# Side-chain requirements for a minibinder against a bacterial dehydrogenase

A tryptophan, the largest side chain in the site, lay on one strand of the target, a bacterial dehydrogenase. The surface it belonged to combined glycine-rich strands, neighbouring loops and a helical stretch bearing both hydrophobic and acidic residues.

Target sequence: MRFIAMVRANRASEAGEMPSEKLLTEMGNFNEELVRAGVMLAGEGLHPSRNGARIRYEGDKRTVIDGPFTETKELIAGFWLLQCASLEEAVEWLKRAPNPFEDGASEVEIRRVFEAEDFGEEFTPELREQEARQRAQMADKH

Starting sequence of the 65-residue minibinder: SAAFFLFMTRAQMIEYLERELALAERGEPNETGFSPEELRILIGLVEAGDFAGFFRVFRAFREAQ

Predicted structure:
């Protein structure tokens, strides 16, 4: 099973404030633990939302909305993609992470990623084969 | 910004810094503005797993600009 773990943005991360050297060091060590365990599939930090955009879809209409965005509770500062046997395992791993906000309060949200078996008959054998080819092409880039 | 590295593995950090080094060695602009010598020092610290040293030195090089 795969899980996405999303670190909520806060005022400091949206302002572009640097995490402490201590947090950066502890997170680097934690990421190495995830890699050694085979749990970490991906991880990225994100720029503040002022460097981002949203696309709003309304029927055939597309509207681009440039950042910054005002509701920081909906924003993320970074993520991991995890390979775990269960949500409980993913939760136990992330409880070991250093606090991303040091002495502040925020949260990491963990959600299960869809797998092919989670889809019904609308995800036909032809669509499953197409998806598998596309994933293989992304993985085989040299 | 060193926050950029917060969710990276050691391998990802080395890959990024090696791209920066290649640009600097060709005399081309790079994102960090670091010299080839500064980038080699940083790569060595990451390769050693010395994250405390890496972030301290990264900050010092940034502040010297």
């Amino acid at each position: 099973m795969r899980f996405i773990a999303m670190v909520r943005a806060n005022r400091a991360s949206e302002a572009g404030e640097m995490p402490s050297e201590k947090l950066l060091t502890e997170m680097g060590n934690f990421n190495e633990e995830l890699v050694r365990a085979g749990v970490m599939l991906a991880g990225e930090g994100l720029h503040p939302s002022r460097n981002g955009a949203r696309i709003r879809y309304e029927g055939d209409k597309r509207t681009v909305i440039d950042g910054p965005f005002t509701e920081t509770k909906e924003l993320i500062a970074g993520f991991w993609l995890l390979q775990c046997a269960s949500l409980e395992e993913a939760v136990e791993w992330l409880k070991r992470a250093p606090n991303p906000f040091e002495d502040g309060a925020s949260e990491v949200e963990i959600r299960r990623v869809f797998e092919a078996e989670d889809f019904g008959e609308e995800f036909t054998p032809e669509l499953r084969e197409q998806e598998a080819r596309q994933r293989a092409q992304m993985a085989d880039k040299h | 910004s060193a926050a950029f590295f917060l969710f990276m593995t050691r391998a990802q950090m080395i890959e990024y810094l090696e791209r920066e080094l290649a640009l600097a060695e060709r005399g081309e602009p790079n994102e960090t503005g670091f010299s080839p010598e500064e980038l080699r020092i940083l790569i060595g610290l990451v390769e050693a797993g010395d994250f405390a040293g890496f972030f301290r030195v990264f900050r010092a090089f940034r502040e010297a600009q």

All structures and effects on binding described here were computed, not measured. Each mutant was compared with the parent sequence, meaning the best design at that stage.

## Phe7 to Leu and Phe51 to Tyr

In the mutant combining Phe7 to Leu with Phe51 to Tyr, the predicted interaction with the target was weakened. One mutation removed an aromatic ring from a binder loop, and the other added a hydroxyl in helix 4. Neither parent nor mutant could be placed reliably on the target, and the two effects could not be separated.

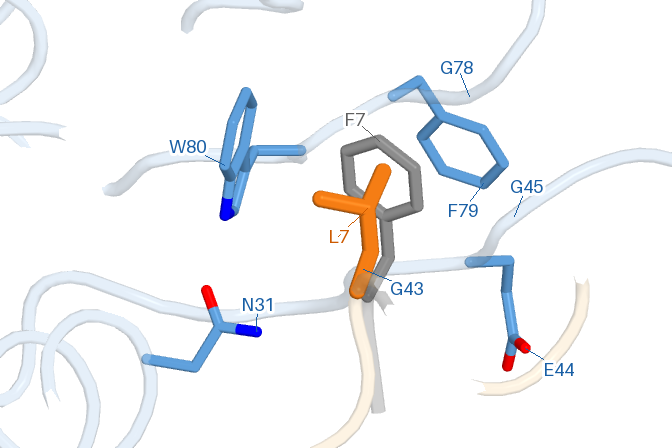
Phe7 to Leu, with the old side chain in gray, the new one in orange, and target residues including Asn31, Glu44 and Trp80 in blue. Throughout, dashed lines are the polar contacts of just the one model drawn; the text goes by what most predictions agree on, which may be fewer bonds.

## Arg56 to Leu

The affinity of the Arg56 to Leu mutant was estimated to be lower than that of the parent sequence. Helix 4 lost a positive charge, but with the binding geometry uncertain before and after, no particular contact could be blamed.

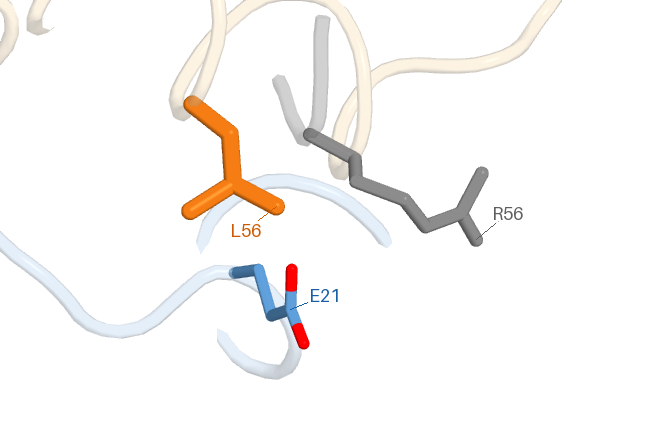
Arg56 to Leu, shown with target Glu21.

## Ala2 to Gly

The result for Ala2 to Gly was that predicted binding held steady. Removing a methyl group from helix 1 left the position of the binder unresolved.

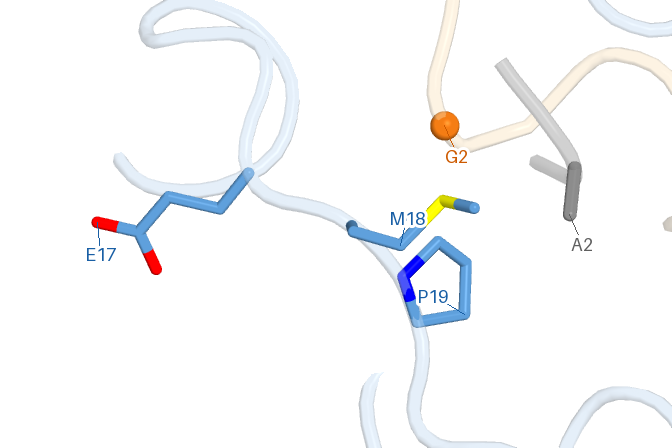
Ala2 to Gly, with the old binder laid onto the new pose beside target Glu17, Met18 and Pro19.

## Ala2 to Met

With Ala2 to Met, the modelled hold of the binder on the target was essentially unchanged. The longer hydrophobic side chain also failed to give a dependable pose, and the starting design remained the parent sequence.

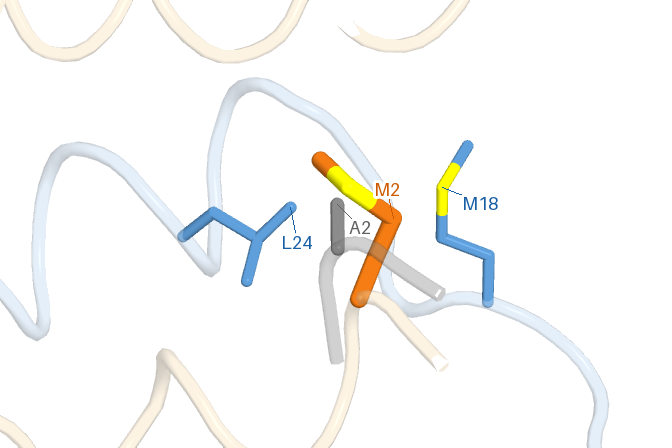
Ala2 to Met, shown with target Met18 and Leu24.

## Phe4 to Met and Thr9 to Ser

The binder was modified through Phe4 to Met and Thr9 to Ser, and its predicted affinity rose sharply. A credible pose emerged, in which Met4 of helix 1 grazed target Gly45 and Ser9, in the following loop, rested against target Met40. Both mutations reduced bulk, which may have let this segment settle against the target, although neither was tested alone. The double mutant became the parent sequence.

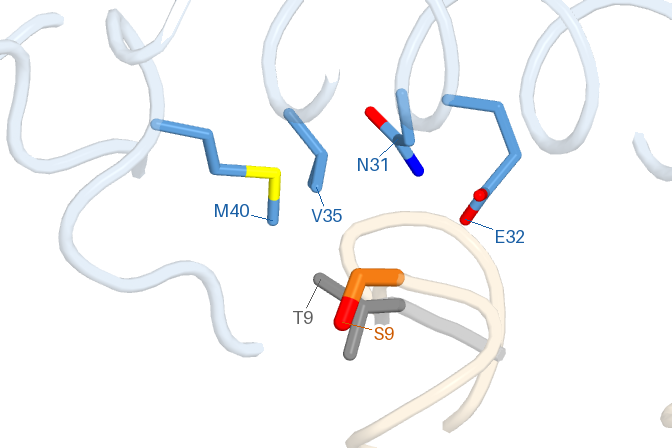
Thr9 to Ser, shown with target Asn31, Glu32, Val35 and Met40.

## Ala3 to Ser

In the Ala3 to Ser mutant, the computed interaction was preserved. Alanine in helix 1 had leaned on target Pro19, whereas serine only brushed target Glu17, Met18 and Pro19. This small contact appeared to tolerate added polarity, and alanine was retained.

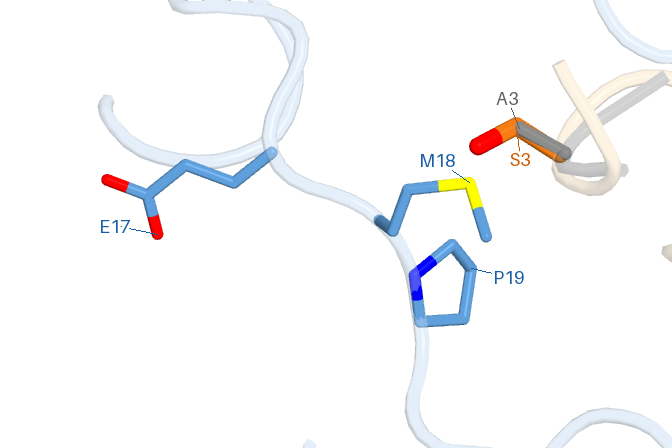
Ala3 to Ser, shown with target Glu17, Met18 and Pro19.

## Arg10 to Met

The affinity of the Arg10 to Met mutant was estimated to be close to that of the parent sequence. Either residue at this helix 2 position lay against target Glu32 and hydrogen-bonded to it through the binder backbone, which probably explained why the charge was dispensable. Binder Ala2 lost contact with target Met18, and the mutation was not adopted.

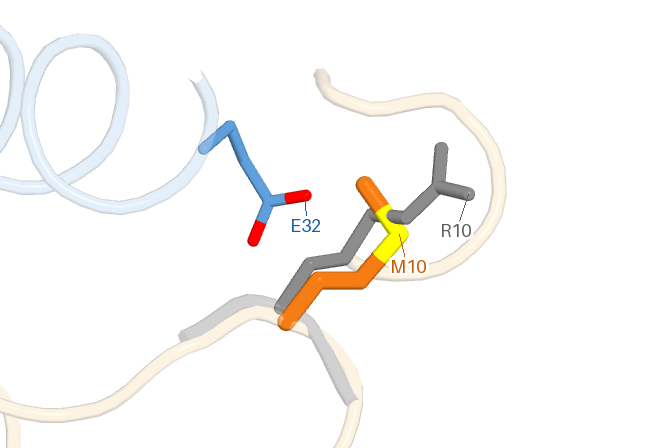
Arg10 to Met, shown with target Glu32.

## Phe51 to Lys

For Phe51 to Lys, the finding was that predicted binding deteriorated severely. The ring in helix 4 had covered Thr25, Gly28, Asn29 and Glu32 of the target helix, whereas lysine reached only Thr25 and Gly28. Glycine leaves a shallow hollow on a helix, and a flat ring presumably filled it better than a flexible, charged chain. A new contact between binder Arg56 and target Glu21 did not compensate.

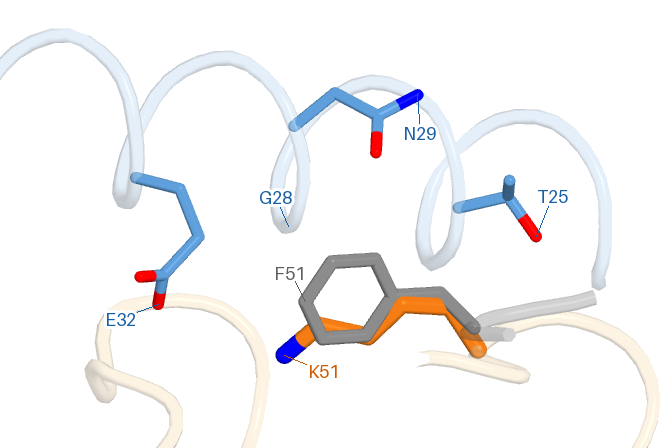
Phe51 to Lys, shown with target Thr25, Gly28, Asn29 and Glu32.

## Gln12 to Arg

With Gln12 to Arg, the predicted hold on the target tightened. Glutamine in helix 2 had hydrogen-bonded to the backbone of target Gly43; arginine instead lay along target Glu44 and formed a salt bridge with it.

Elsewhere, binder Met4 gained a backbone-to-backbone hydrogen bond with target Gly45, and binder Arg10 a salt bridge with target Glu32. Binder Phe7 exchanged target Gly43 and Gly45 for Pro100. The charge pairing at Glu44 was a plausible source of the gain, perhaps aided by these adjustments, and Arg12 was carried forward.

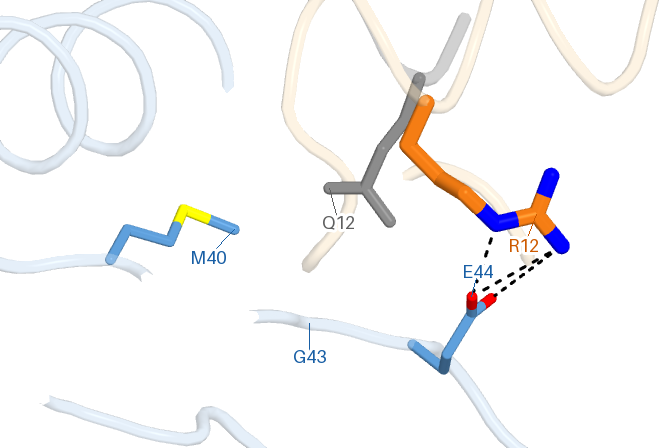
Gln12 to Arg, shown with target Met40, Gly43 and Glu44.

## Leu6 to Phe

The binder was altered through Leu6 to Phe, and its computed affinity fell. Leucine in helix 1 had nestled against target Leu23, Leu24 and Met27, with a backbone hydrogen bond to target Asn31. Phenylalanine kept these contacts and also reached target Pro19 and Pro100. However, binder Ala2 and Ala3 parted from target Met18 and Pro19, and binder Met4 lost its bond to target Gly45, suggesting that the larger ring displaced helix 1.

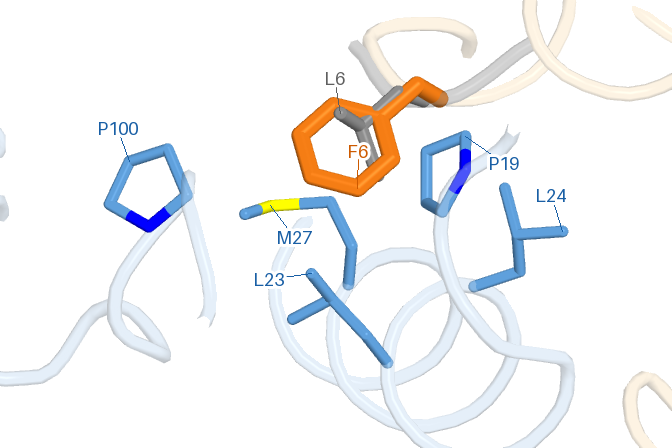
Leu6 to Phe, shown with target Pro19, Leu23, Leu24, Met27 and Pro100.

## Ala2 to Met in the Arg12 background

In this Ala2 to Met mutant, the modelled interaction was maintained. Methionine kept the contact of alanine with target Met18 and extended to target Leu24. The added hydrophobic contact at the tip of helix 1 brought no evident benefit, and the parent sequence stood.

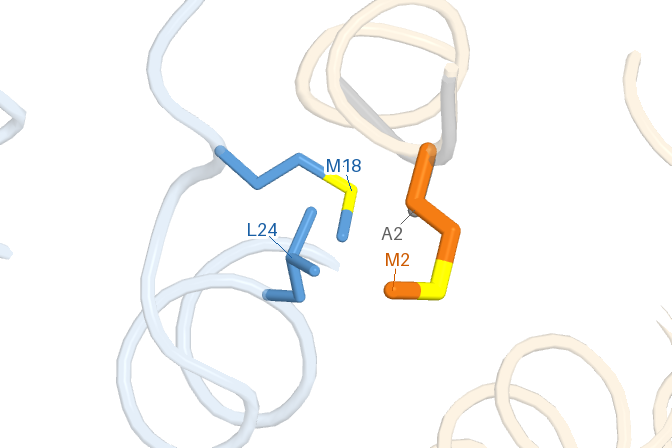
Ala2 to Met, shown with target Met18 and Leu24.

## Val46 to Leu

The affinity of the Val46 to Leu mutant was estimated to be higher than that of the parent sequence. Neither residue, in helix 3, touched the target consistently. Binder Phe55 gained contact with target Thr25, while the salt bridge from binder Arg10 to target Glu32 disappeared. Leucine generally suits helices better than valine and may have adjusted the packing of the binder, but direct contacts did not explain the gain. Leu46 joined the parent sequence.

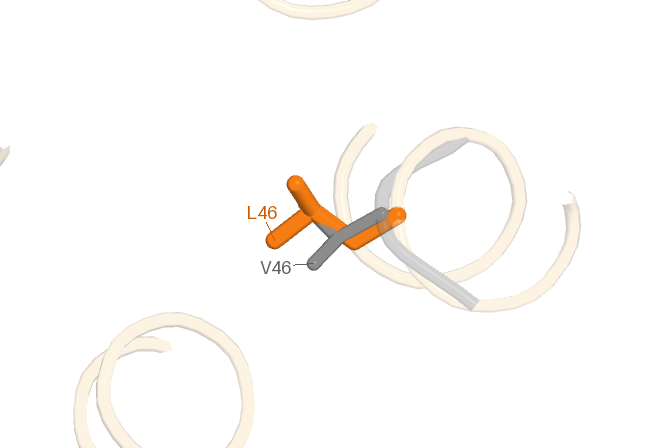
Val46 to Leu, with no target residue near enough to be drawn.

## Phe55 to Leu

The outcome for Phe55 to Leu was that predicted binding deteriorated. Phenylalanine in helix 4 had spanned target Leu24 and Thr25, but leucine met only Leu24. Binder Phe51 also withdrew from target Gly28 and Asn29, and binder Met4 lost its bond to target Gly45, which binder Phe7 now touched. The ring therefore seemed to help seat other parts of the interface.

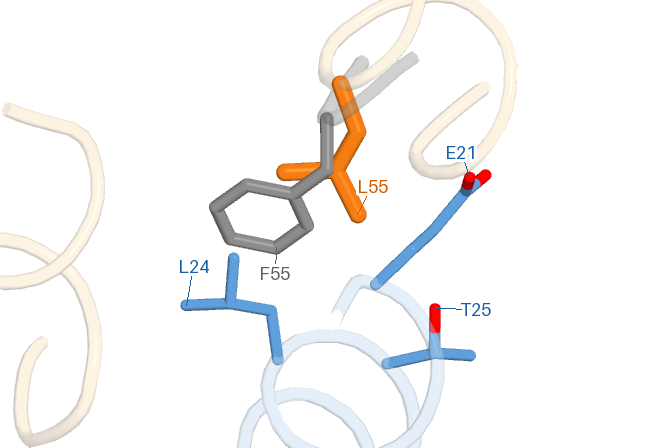
Phe55 to Leu, shown with target Glu21, Leu24 and Thr25.

## Phe7 to Met and Glu31 to Arg

With Phe7 to Met and Glu31 to Arg, the computed hold on the target loosened. Binder Phe7 had sat among target Val7, Glu44, Gly78, Trp80 and Pro100; methionine gave up Pro100 and added Gly45 and Phe79. In another binder loop, Glu31 had skimmed target His47, whereas arginine found no lasting partner.

Binder Arg10 regained its salt bridge with target Glu32, but binder Met4 lost its bond to target Gly45. Loss of the rigid ring was a possible cause of the decline, although the charge reversal could not be excluded.

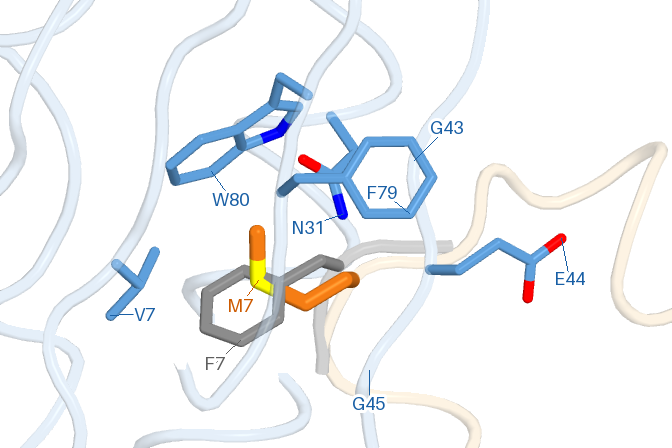
Phe7 to Met, shown with target residues including Val7, Glu44, Gly45, Phe79 and Trp80.

## Phe7 to Ala

The binder was changed through Phe7 to Ala, and its predicted affinity fell steeply. Alanine touched target Gly43, Glu44 and Trp80 and formed a main-chain hydrogen bond with Glu44, but no longer reached target Val7, Gly78 or Pro100. Binder Leu6 also lost target Leu24. The new hydrogen bond apparently could not replace the nonpolar surface buried by the ring.

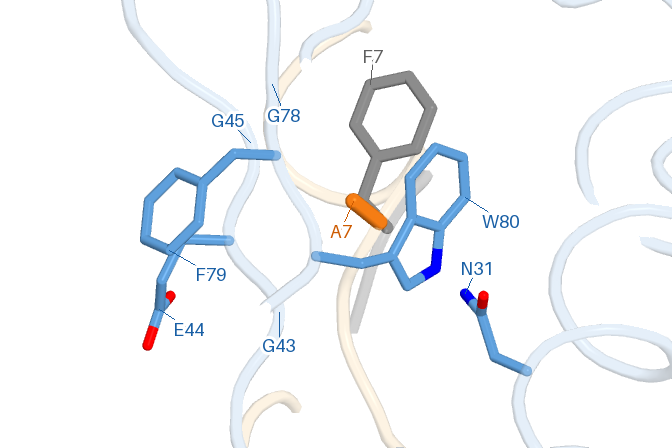
Phe7 to Ala, shown with target residues including Gly43, Glu44, Gly78 and Trp80.

## Met4 to Arg

In the Met4 to Arg mutant, the predicted interaction was preserved. Both residues made the same backbone-to-backbone hydrogen bond from helix 1 to target Gly45, which likely made these two flexible side chains interchangeable. Methionine was kept.

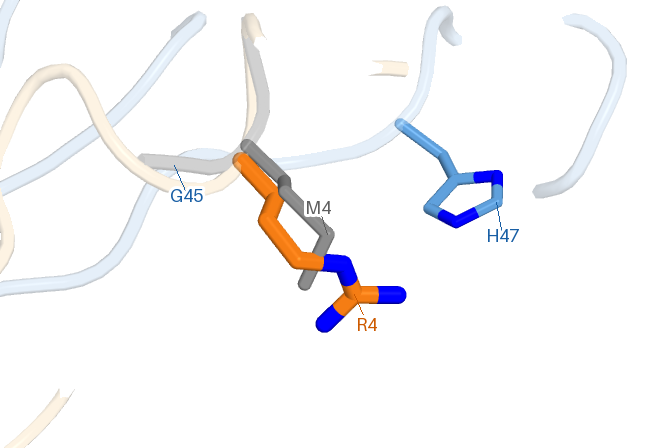
Met4 to Arg, shown with target Gly45 and His47.

## Leu6 to Phe in the Leu46 background

The affinity of this Leu6 to Phe mutant was estimated to be lower than that of the parent sequence. The ring again added target Pro19 and Pro100 to the contacts of leucine, and binder Met4 again lost its bond to target Gly45. Binder Phe7 moved from target Pro100 onto Gly43, Gly45 and Ala77, as though the adjacent rings competed for space.

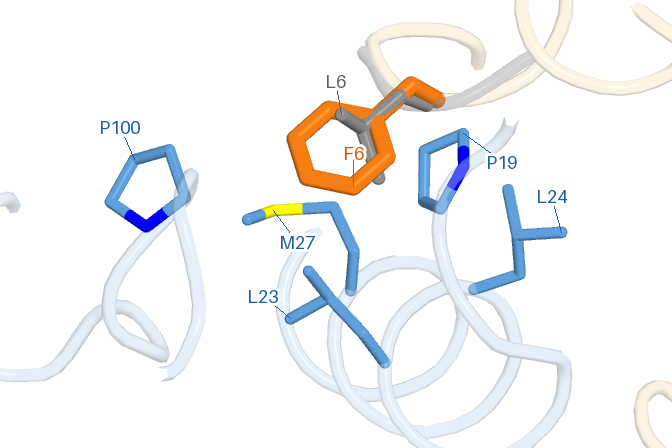
Leu6 to Phe, shown with target Pro19, Leu23, Leu24, Met27 and Pro100.

## Ala48 to Gln

The result for Ala48 to Gln was that computed binding held steady. This helix 3 position made no persistent contact with the target in either form, consistent with its tolerance of a larger, polar residue. The mutation was not retained.

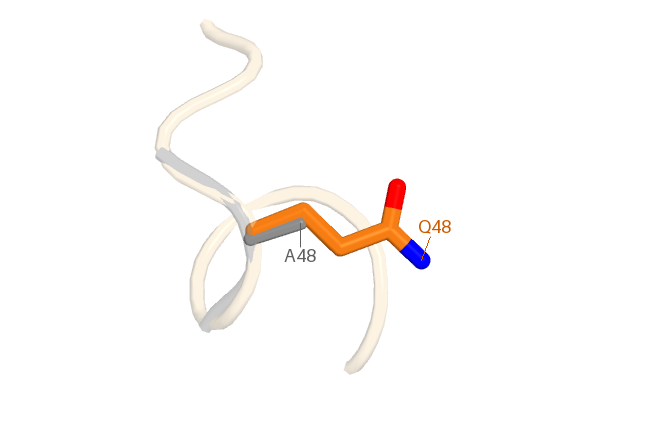
Ala48 to Gln, with no target residue near enough to be drawn.

## The resulting design and the preferences of the target

The best design carried Phe4 to Met, Thr9 to Ser, Gln12 to Arg and Val46 to Leu. It had a confidently modelled interface and was predicted to bind far better than the starting design.

Final sequence: SAAMFLFMSRARMIEYLERELALAERGEPNETGFSPEELRILIGLLEAGDFAGFFRVFRAFREAQ

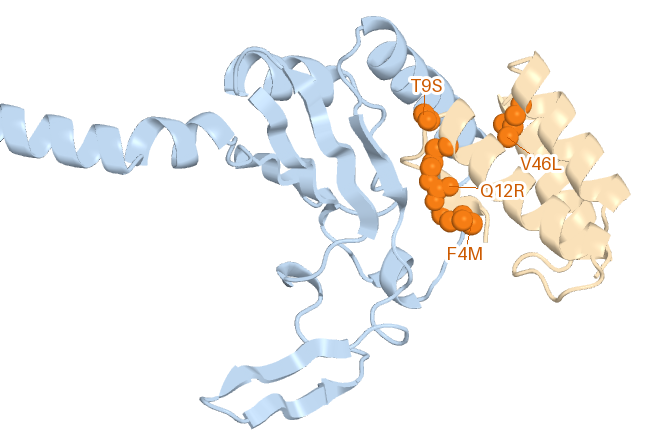
The whole final complex, with the target in pale blue, the binder in pale orange and the side chains that differ from the start as orange spheres.

The predictions favored a hydrophobic interface built on binder Phe7 beside target Trp80, with binder Leu6, Phe51 and Phe55 along the target helix. Around it, binder Arg12 and Arg59 paired with target Glu44 and Glu21, although Arg59 was never varied. Backbone hydrogen bonds joined binder positions 6 and 8 to target Asn31, position 4 to target Gly45 and position 10 to target Glu32, and positions 4 and 10 each accepted methionine or arginine. Met4 and Ser9 were favored as a pair, as was leucine at position 46, away from the interface.

The predictions most strongly disfavored alanine at binder position 7 and lysine at position 51, followed by changes such as leucine at 55 and phenylalanine at 6. Additional contacts were not enough in themselves: every mutant that lost the backbone bond to target Gly45 was predicted to bind less well. The favored side chains filled their own part of the surface while leaving their neighbours in place.